Engineer: Which surface does this minibinder cover on its target, the Immunity MXAN-0049 protein domain-containing protein from Flavobacteriaceae?

Target: MKQKAFILKRSKDAWGHIDFMKNQEGAIHVPFEGDDYIRLNTMDIKIVDFPFQICFASDFSIIPMIDYPHNDLNLDILSQKMLSVFKDLDDFKYNEIPVIMFDHKEMEAYHIEQGELLEDLQRRNEDYIAIQLLDYTDVFDRENSEYEEDFLDPDEVGDIDKLVLKWPKKGFPPLFRLDESATKLFVSEQAKNALEAANIKGCEFEEVEVSG

Starting binder: MSPKAQEVKGIVHELIEILMAQAEKYGDTALYNKLDNMRDKLPEVTELDVLEEVKMKIIRKQQYLHEKYIA

Predicted structure:
């Protein structure tokens, strides 16, 4: 029986209400001297260890109620609870990127804006992790999808006007990406149901057409 | 072009150059030439969502290169 798949999105609950940046982010990167956005955006993590946690500011009155927070680095930050739901369903390949959150109100009270000064703060939250998913699944249906060639690389899929996935023989993985649309994160119907059953907060699911 | 799009374009440009150096080091001429062409076209891309997608796809090419030549 063909299973459904969904695009995993952040719901409006995943957005914090942090006035200090007017963007209502769930978590805001706190720069640390020596931070390198290239390093944060590359797959060199396994070769070049992250020697420290990536620091974020969040609103501690809100963040404990959000398992899938929006953030200004566009990392896949999950609560440990949310990650455990996926891990209980199947094995998948990913890199862990350590994350620590600090209370933005404490930071403001002590006028702390840089990571090197965070050592004096008392309120810390390590219940979150960033992941870099390595399991890309070959399920883009080129015959039934409608798309344009990528402008930068004509061998690649560019803008997708209609997204259709092929039903794979063994079913969809709980959590996966497509090479054809790498910014989208997908979940199986089984994973969606498990996240809902575990009362995971901050997720929204958009059903994707499945062929086959 | 928005300030965020300018930031992401800068990251994409840096990633392309890093990956071109790696492709040259390993003698992967096809990948090198593809990346060089992408670099030449990058100035024409202005939309943030397009730049974010390109960033992710370049990260995937780095994963491929790592698995092929290093692992």

Analyst: The binder's three helices cover a short target helix, the edge of a strand and several loops that mix acidic and hydrophobic residues. All structures and binding outcomes here are computed predictions, with no experimental measurements behind them.

Engineer: Take L15F with E53M. Binder Leu15 rests on target Ile38 and Thr42, while binder Glu53 hydrogen-bonds to the backbone of target Ala182 and Thr183 and to the Thr183 side chain.

Analyst: The variant ranks lower, so the starting design stays. Met53 lies against the same loop without those hydrogen bonds, and Phe15 keeps only Thr42. Losing the carboxylate is a likely cause, though either substitution could contribute.

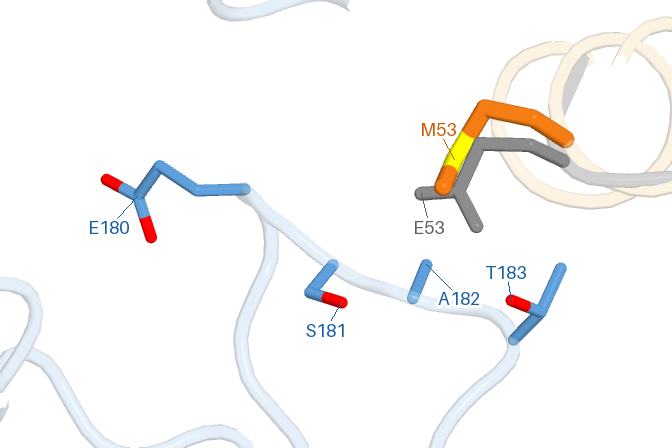
E53M beside target Glu180 to Thr183, with the old side chain gray, the new one orange and target residues blue. The close-ups each come from a single predicted structure, whose polar contacts are dashed; only those that persist from model to model count as bonds in the text.

Engineer: What about Y64K and L65F, in helix 3? Neither original residue has a steady target contact.

Analyst: The modelled interaction gets stronger, and both are carried forward. Lys64 forms a salt bridge with target Asp179, while Phe65 finds no partner. Binder Lys57 also gains a hydrogen bond to the target's Glu180 backbone. Matching an acidic loop with a positive charge plausibly explains the gain.

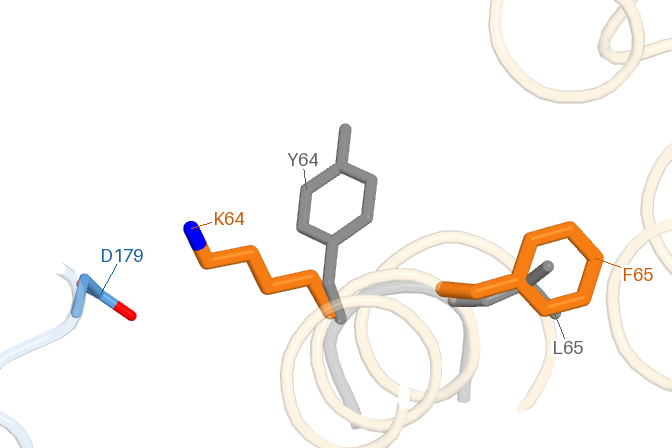
Y64K and L65F, shown with target Asp179.

Engineer: E53K reverses the charge of the hydrogen-bonding glutamate, and K64R replaces the lysine paired with target Asp179. How does that fare?

Analyst: It brings a large predicted loss against the best design so far. The binder cannot be placed reliably, so there are no new contacts to interpret. Lysine cannot accept hydrogen bonds as glutamate does, which may matter, but the arginine's share is unknown.

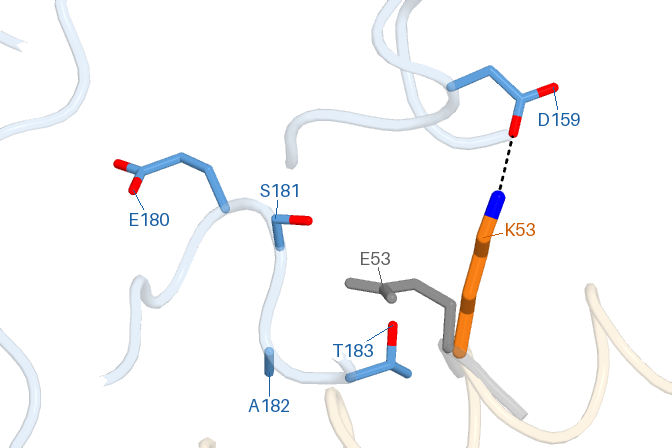
E53K with target Asp159 and Glu180 to Thr183.

Engineer: And E52I with H66D? In helix 3, Glu52 only grazes target Asn74 and Thr183, and His66 has no lasting contact.

Analyst: This variant is predicted to bind worse and is dropped. The contacts are essentially unchanged and don't explain why. One possibility is repulsion between the new Asp66 and nearby target Asp44.

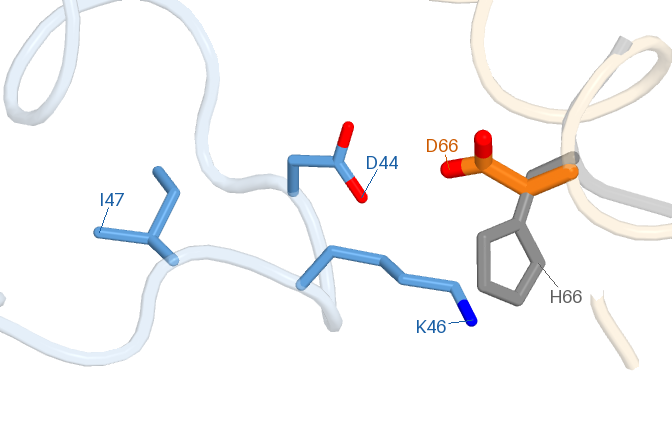
H66D with target Asp44, Lys46 and Ile47.

Engineer: Consider V45L and K61R. Val45, in a binder loop, sits against target Phe151 and Leu152, and binder Lys61 pairs with target Asp153 and Glu156.

Analyst: The ranking hardly moves, and neither is kept. Leu45 covers the same hydrophobic pair, while Arg61 retains only the Asp153 bridge. These conservative substitutions seem to preserve enough of the original chemistry.

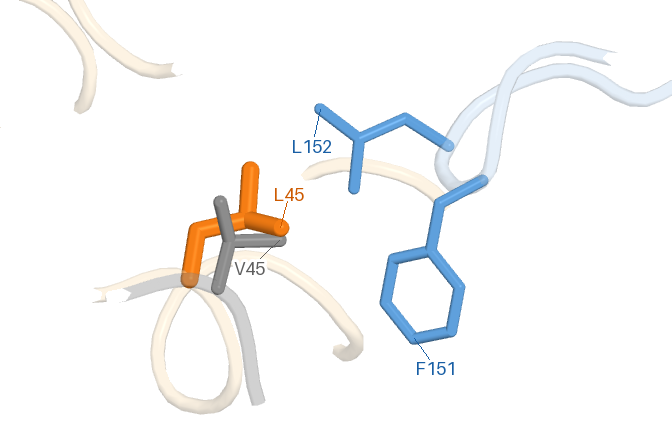
V45L with target Phe151 and Leu152.

Engineer: What happens with D36A and Q62F? Asp36 in helix 2 has no steady partner, and Gln62 in helix 3 now just brushes target Thr42 and Met43.

Analyst: There is a predicted gain, making this the best design so far. Phe62 settles against Thr42, binder Leu15 gains contact with target Ile38, and binder His66 with Met43. Ala36 stays out of contact. Better packing around the target helix is the likely reason, although the two substitutions are not separated.

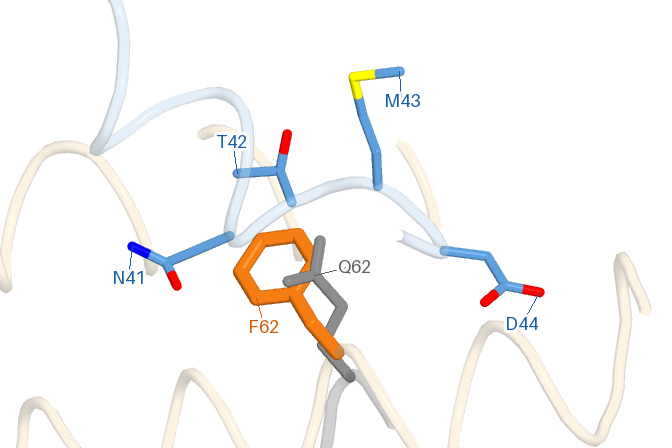
Q62F with target Asn41 to Asp44.

Engineer: E24K and E67K reverse two charges, in helices 1 and 3. Neither glutamate holds on to the target.

Analyst: Predicted binding is about the same, so both are left behind. Neither lysine finds a partner. Elsewhere, binder Lys55 gains a hydrogen bond to target Tyr37, and binder His66 leaves target Met43. Unpaired positive charge appears to add little.

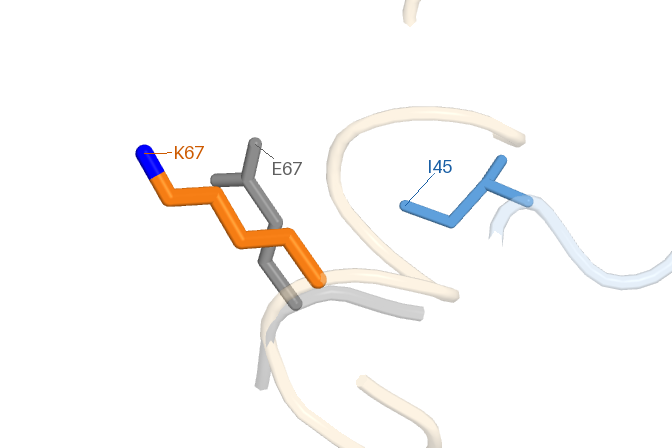
E67K with target Ile45.

Engineer: How about L15I and Q63N? Binder Leu15 leans on target Ile38, and binder Gln63 on target Leu134.

Analyst: The modelled interaction gets weaker, and the pair is discarded. Ile15 shifts to target Thr42, while Asn63 loses Leu134 and only skims target Asp44 and Ile45. Asparagine may be too short, or isoleucine's branching may fit less well.

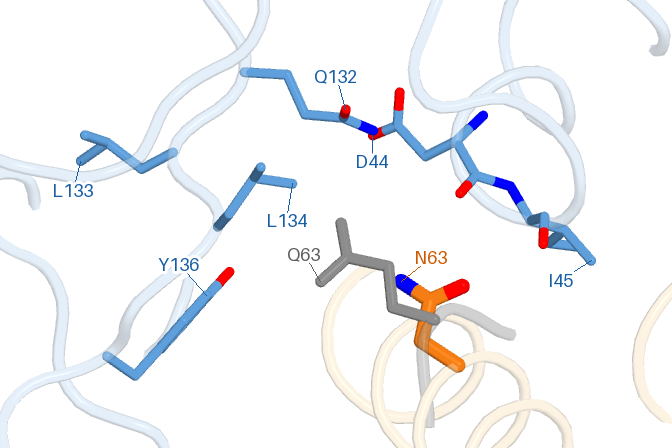
Q63N with target Asp44, Ile45, Gln132 to Leu134 and Tyr136.

Engineer: Now E44M with E53K. Glu44 in helix 2 lies against target Phe151, and Glu53 has its hydrogen bonds to target Ala182 and Thr183.

Analyst: It ranks far lower. Met44 keeps Phe151, and Lys53 even forms a salt bridge with target Asp159. But Glu53's hydrogen bonds vanish, as does the one from binder Lys57 to target Glu180. The new charge pair apparently cannot replace that network.

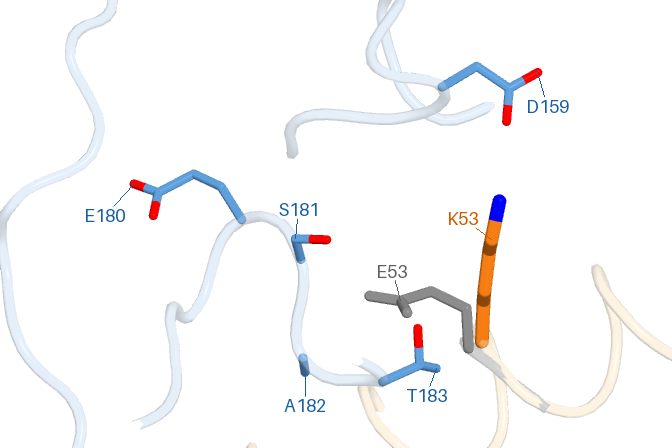
E53K amid target Asp159, Ser181, Ala182 and Thr183.

Engineer: E47D and V54A both shorten side chains. Glu47, in a binder loop, makes no regular contact, and Val54 in helix 3 presses on target Leu152.

Analyst: This variant is predicted to bind better and becomes the best design so far. Asp47 still has no partner, and Ala54 only grazes Leu152. The contacts don't account for the gain or show which substitution supplies it.

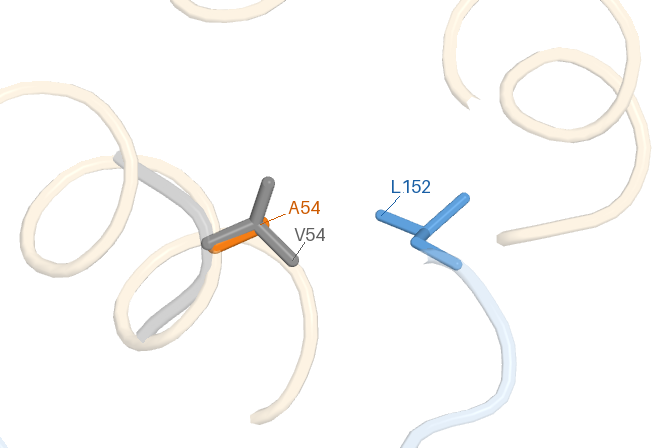
V54A with target Leu152.

Engineer: From there, what do I11V and A54S do? Ile11 in helix 1 rests on target Tyr37, and Ala54 has that light touch on Leu152.

Analyst: They leave the ranking about level and are not adopted. Val11 scarcely reaches target Tyr37 and Ile38, and binder Lys55 and Ile59 lose their packing against Tyr37. Ser54 brushes Leu152 as alanine does. The Tyr37 patch seems to tolerate some loosening.

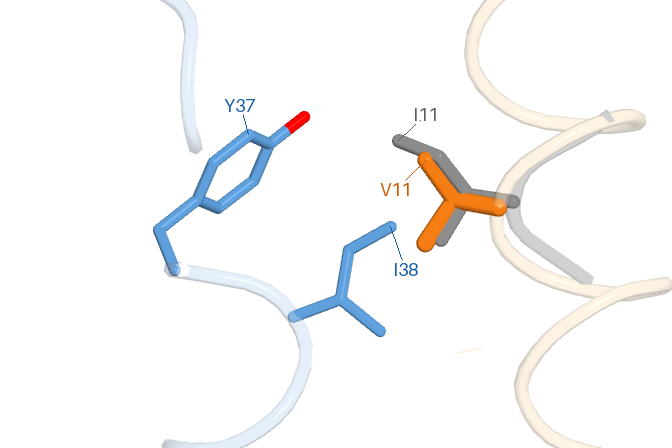
I11V with target Tyr37 and Ile38.

Engineer: And Q22K with A71G? Gln22 in helix 1 has no steady contact, and the binder's terminal Ala71 just reaches target Lys46.

Analyst: There is no clear predicted change, so the best design so far stands. Lys22 forms a salt bridge with target Asp44, and Gly71 is free. However, some packing on target Tyr37 and the hydrogen bond to target Glu180 disappear, perhaps offsetting the bridge.

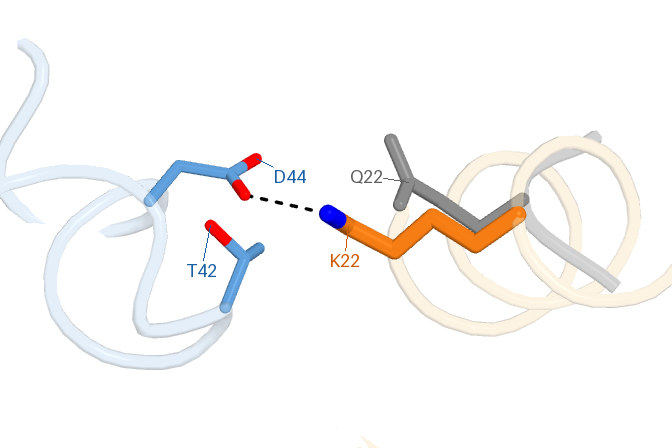
Q22K with target Thr42 and Asp44.

Engineer: F62Y and I70T each add a hydroxyl to helix 3, where Phe62 meets target Thr42 and Ile70 meets target Asp44.

Analyst: The variant ranks about the same and is set aside. Neither new residue keeps a steady contact, and binder His66 loses a hydrogen bond to the target's Met43 backbone. That suggests these contacts are dispensable, and cautions against crediting the earlier gain to Phe62 touching Thr42 alone.

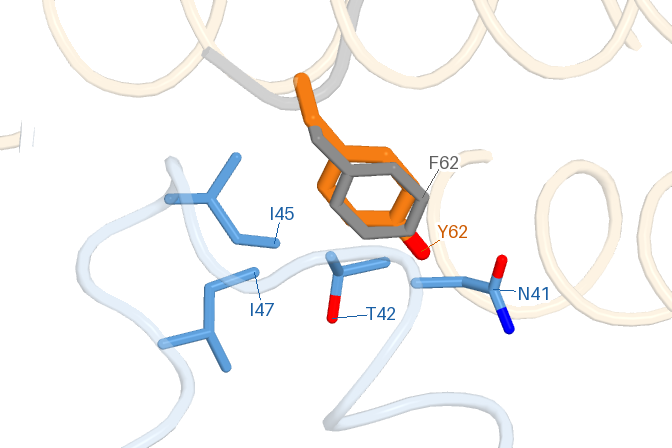
F62Y with target Asn41, Thr42, Ile45 and Ile47.

Engineer: What of K41E with E53L? Lys41 in helix 2 lies along target Phe151 and Leu152 and hydrogen-bonds to the Phe151 backbone. Glu53 still bonds to target Ala182 and Thr183.

Analyst: The modelled interaction gets much weaker. Glu41 hardly reaches its old partners, and Leu53 touches target Gly158 and Thr183 without hydrogen bonds. Every replacement of Glu53 so far accompanies a predicted loss, which points to its carboxylate, though none comes alone. Glu41 may also be repelled by the acidic loop.

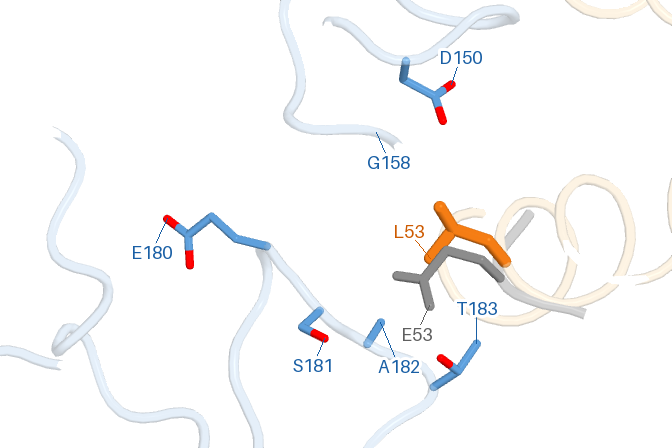
E53L with target Asp150, Gly158 and Glu180 to Thr183.

Engineer: Take L42M and A71Q. Leu42 in helix 2 lightly touches target Leu152, as Ala71 does target Lys46.

Analyst: Predicted binding holds steady, and neither is retained. Met42 sits more fully against Leu152, while Gln71 skims target Asp44. Extra packing on that leucine seems to offer little.

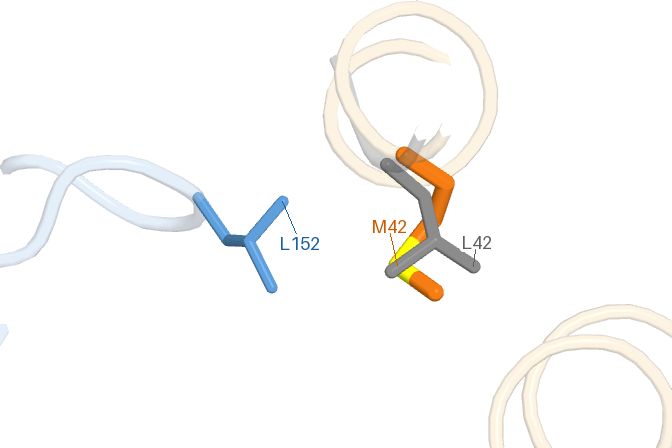
L42M with target Leu152.

Engineer: How do M38L and R60Y fare? Met38 in helix 2 covers target Leu152 and Asp153. Arg60 in helix 3 lies against target Tyr136 and pairs with target Asp179.

Analyst: The predicted loss is large. Leu38 keeps both contacts and Tyr60 keeps Tyr136, but the bridge from position 60 to Asp179 is gone. Binder Lys57, Lys61 and His66 lose polar contacts too. Removing the arginine's charge probably unsettles helix 3 on the target.

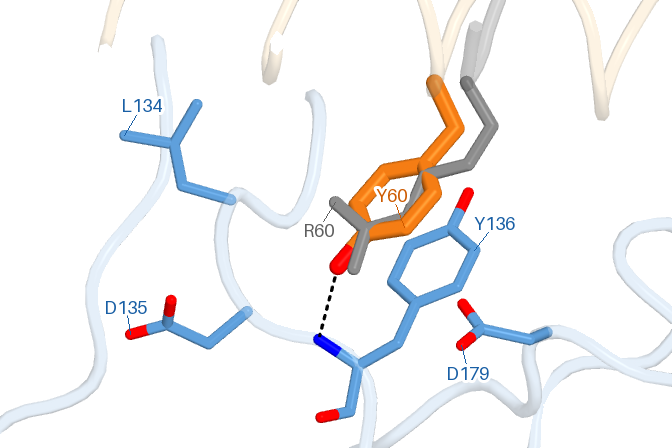
R60Y with target Leu134 to Tyr136 and Asp179.

Engineer: And E52R with R60F? Binder Glu52 brushes target Asn74 and Thr183, while Arg60 has its Tyr136 and Asp179 contacts.

Analyst: This one is predicted to bind far worse. Arg52 rests on Asn74, and Phe60 meets target Arg177, Asp179 and Ala182 without a salt bridge. Some packing on target Tyr37 also goes. Both aromatic replacements suggest that bulk cannot stand in for charge at position 60, although each has a companion substitution.

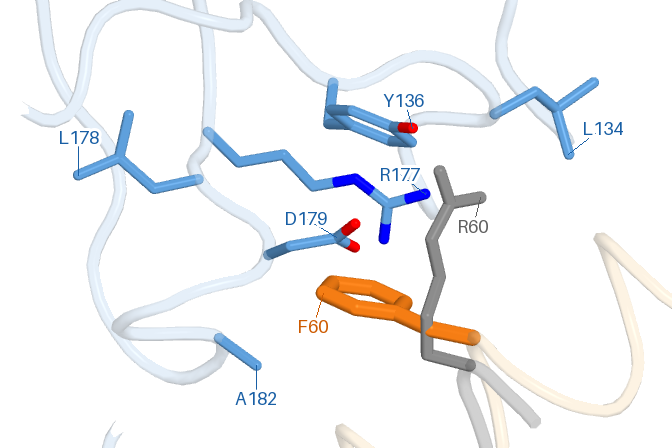
R60F with target Leu134, Tyr136, Arg177 to Asp179 and Ala182.

Engineer: Which design is best overall?

Analyst: The one carrying D36A, E47D, V54A, Q62F, Y64K and L65F. It ranks far higher than the start, and its interface is predicted with confidence.

Final binder: MSPKAQEVKGIVHELIEILMAQAEKYGDTALYNKLANMRDKLPEVTDLDVLEEAKMKIIRKFQKFHEKYIA

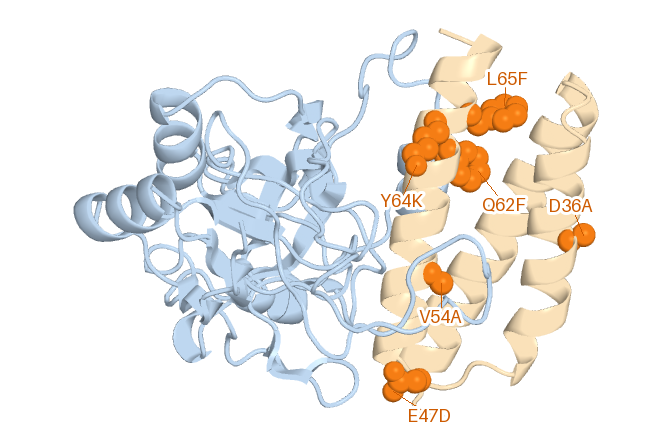
The whole final complex, with the target pale blue, the binder pale orange and side chains that differ from the start as orange spheres.

Engineer: So what does this target want from a binder?

Analyst: The predictions favor a helix 3 with glutamate at 53, hydrogen-bonding to target Ala182 and Thr183, and arginine at 60, pairing with target Asp179. Binder lysines at 57, 61 and 64 engage the acidic loops around them. Binder Met38, Lys41 and Val45 offer nonpolar surface to the target's Phe151 and Leu152 patch, with a small residue suiting position 54. Leucine at 15, an aromatic ring at 62 and glutamine at 63 complete the favored face.

Because substitutions come in pairs, these preferences are inferences. The clearest things to avoid are hydrophobic or positive residues at 53 and aromatic ones at 60, followed by acids at 41 or 66. Added charge or packing at the margins brings little predicted benefit, so preserving the central polar contacts comes first.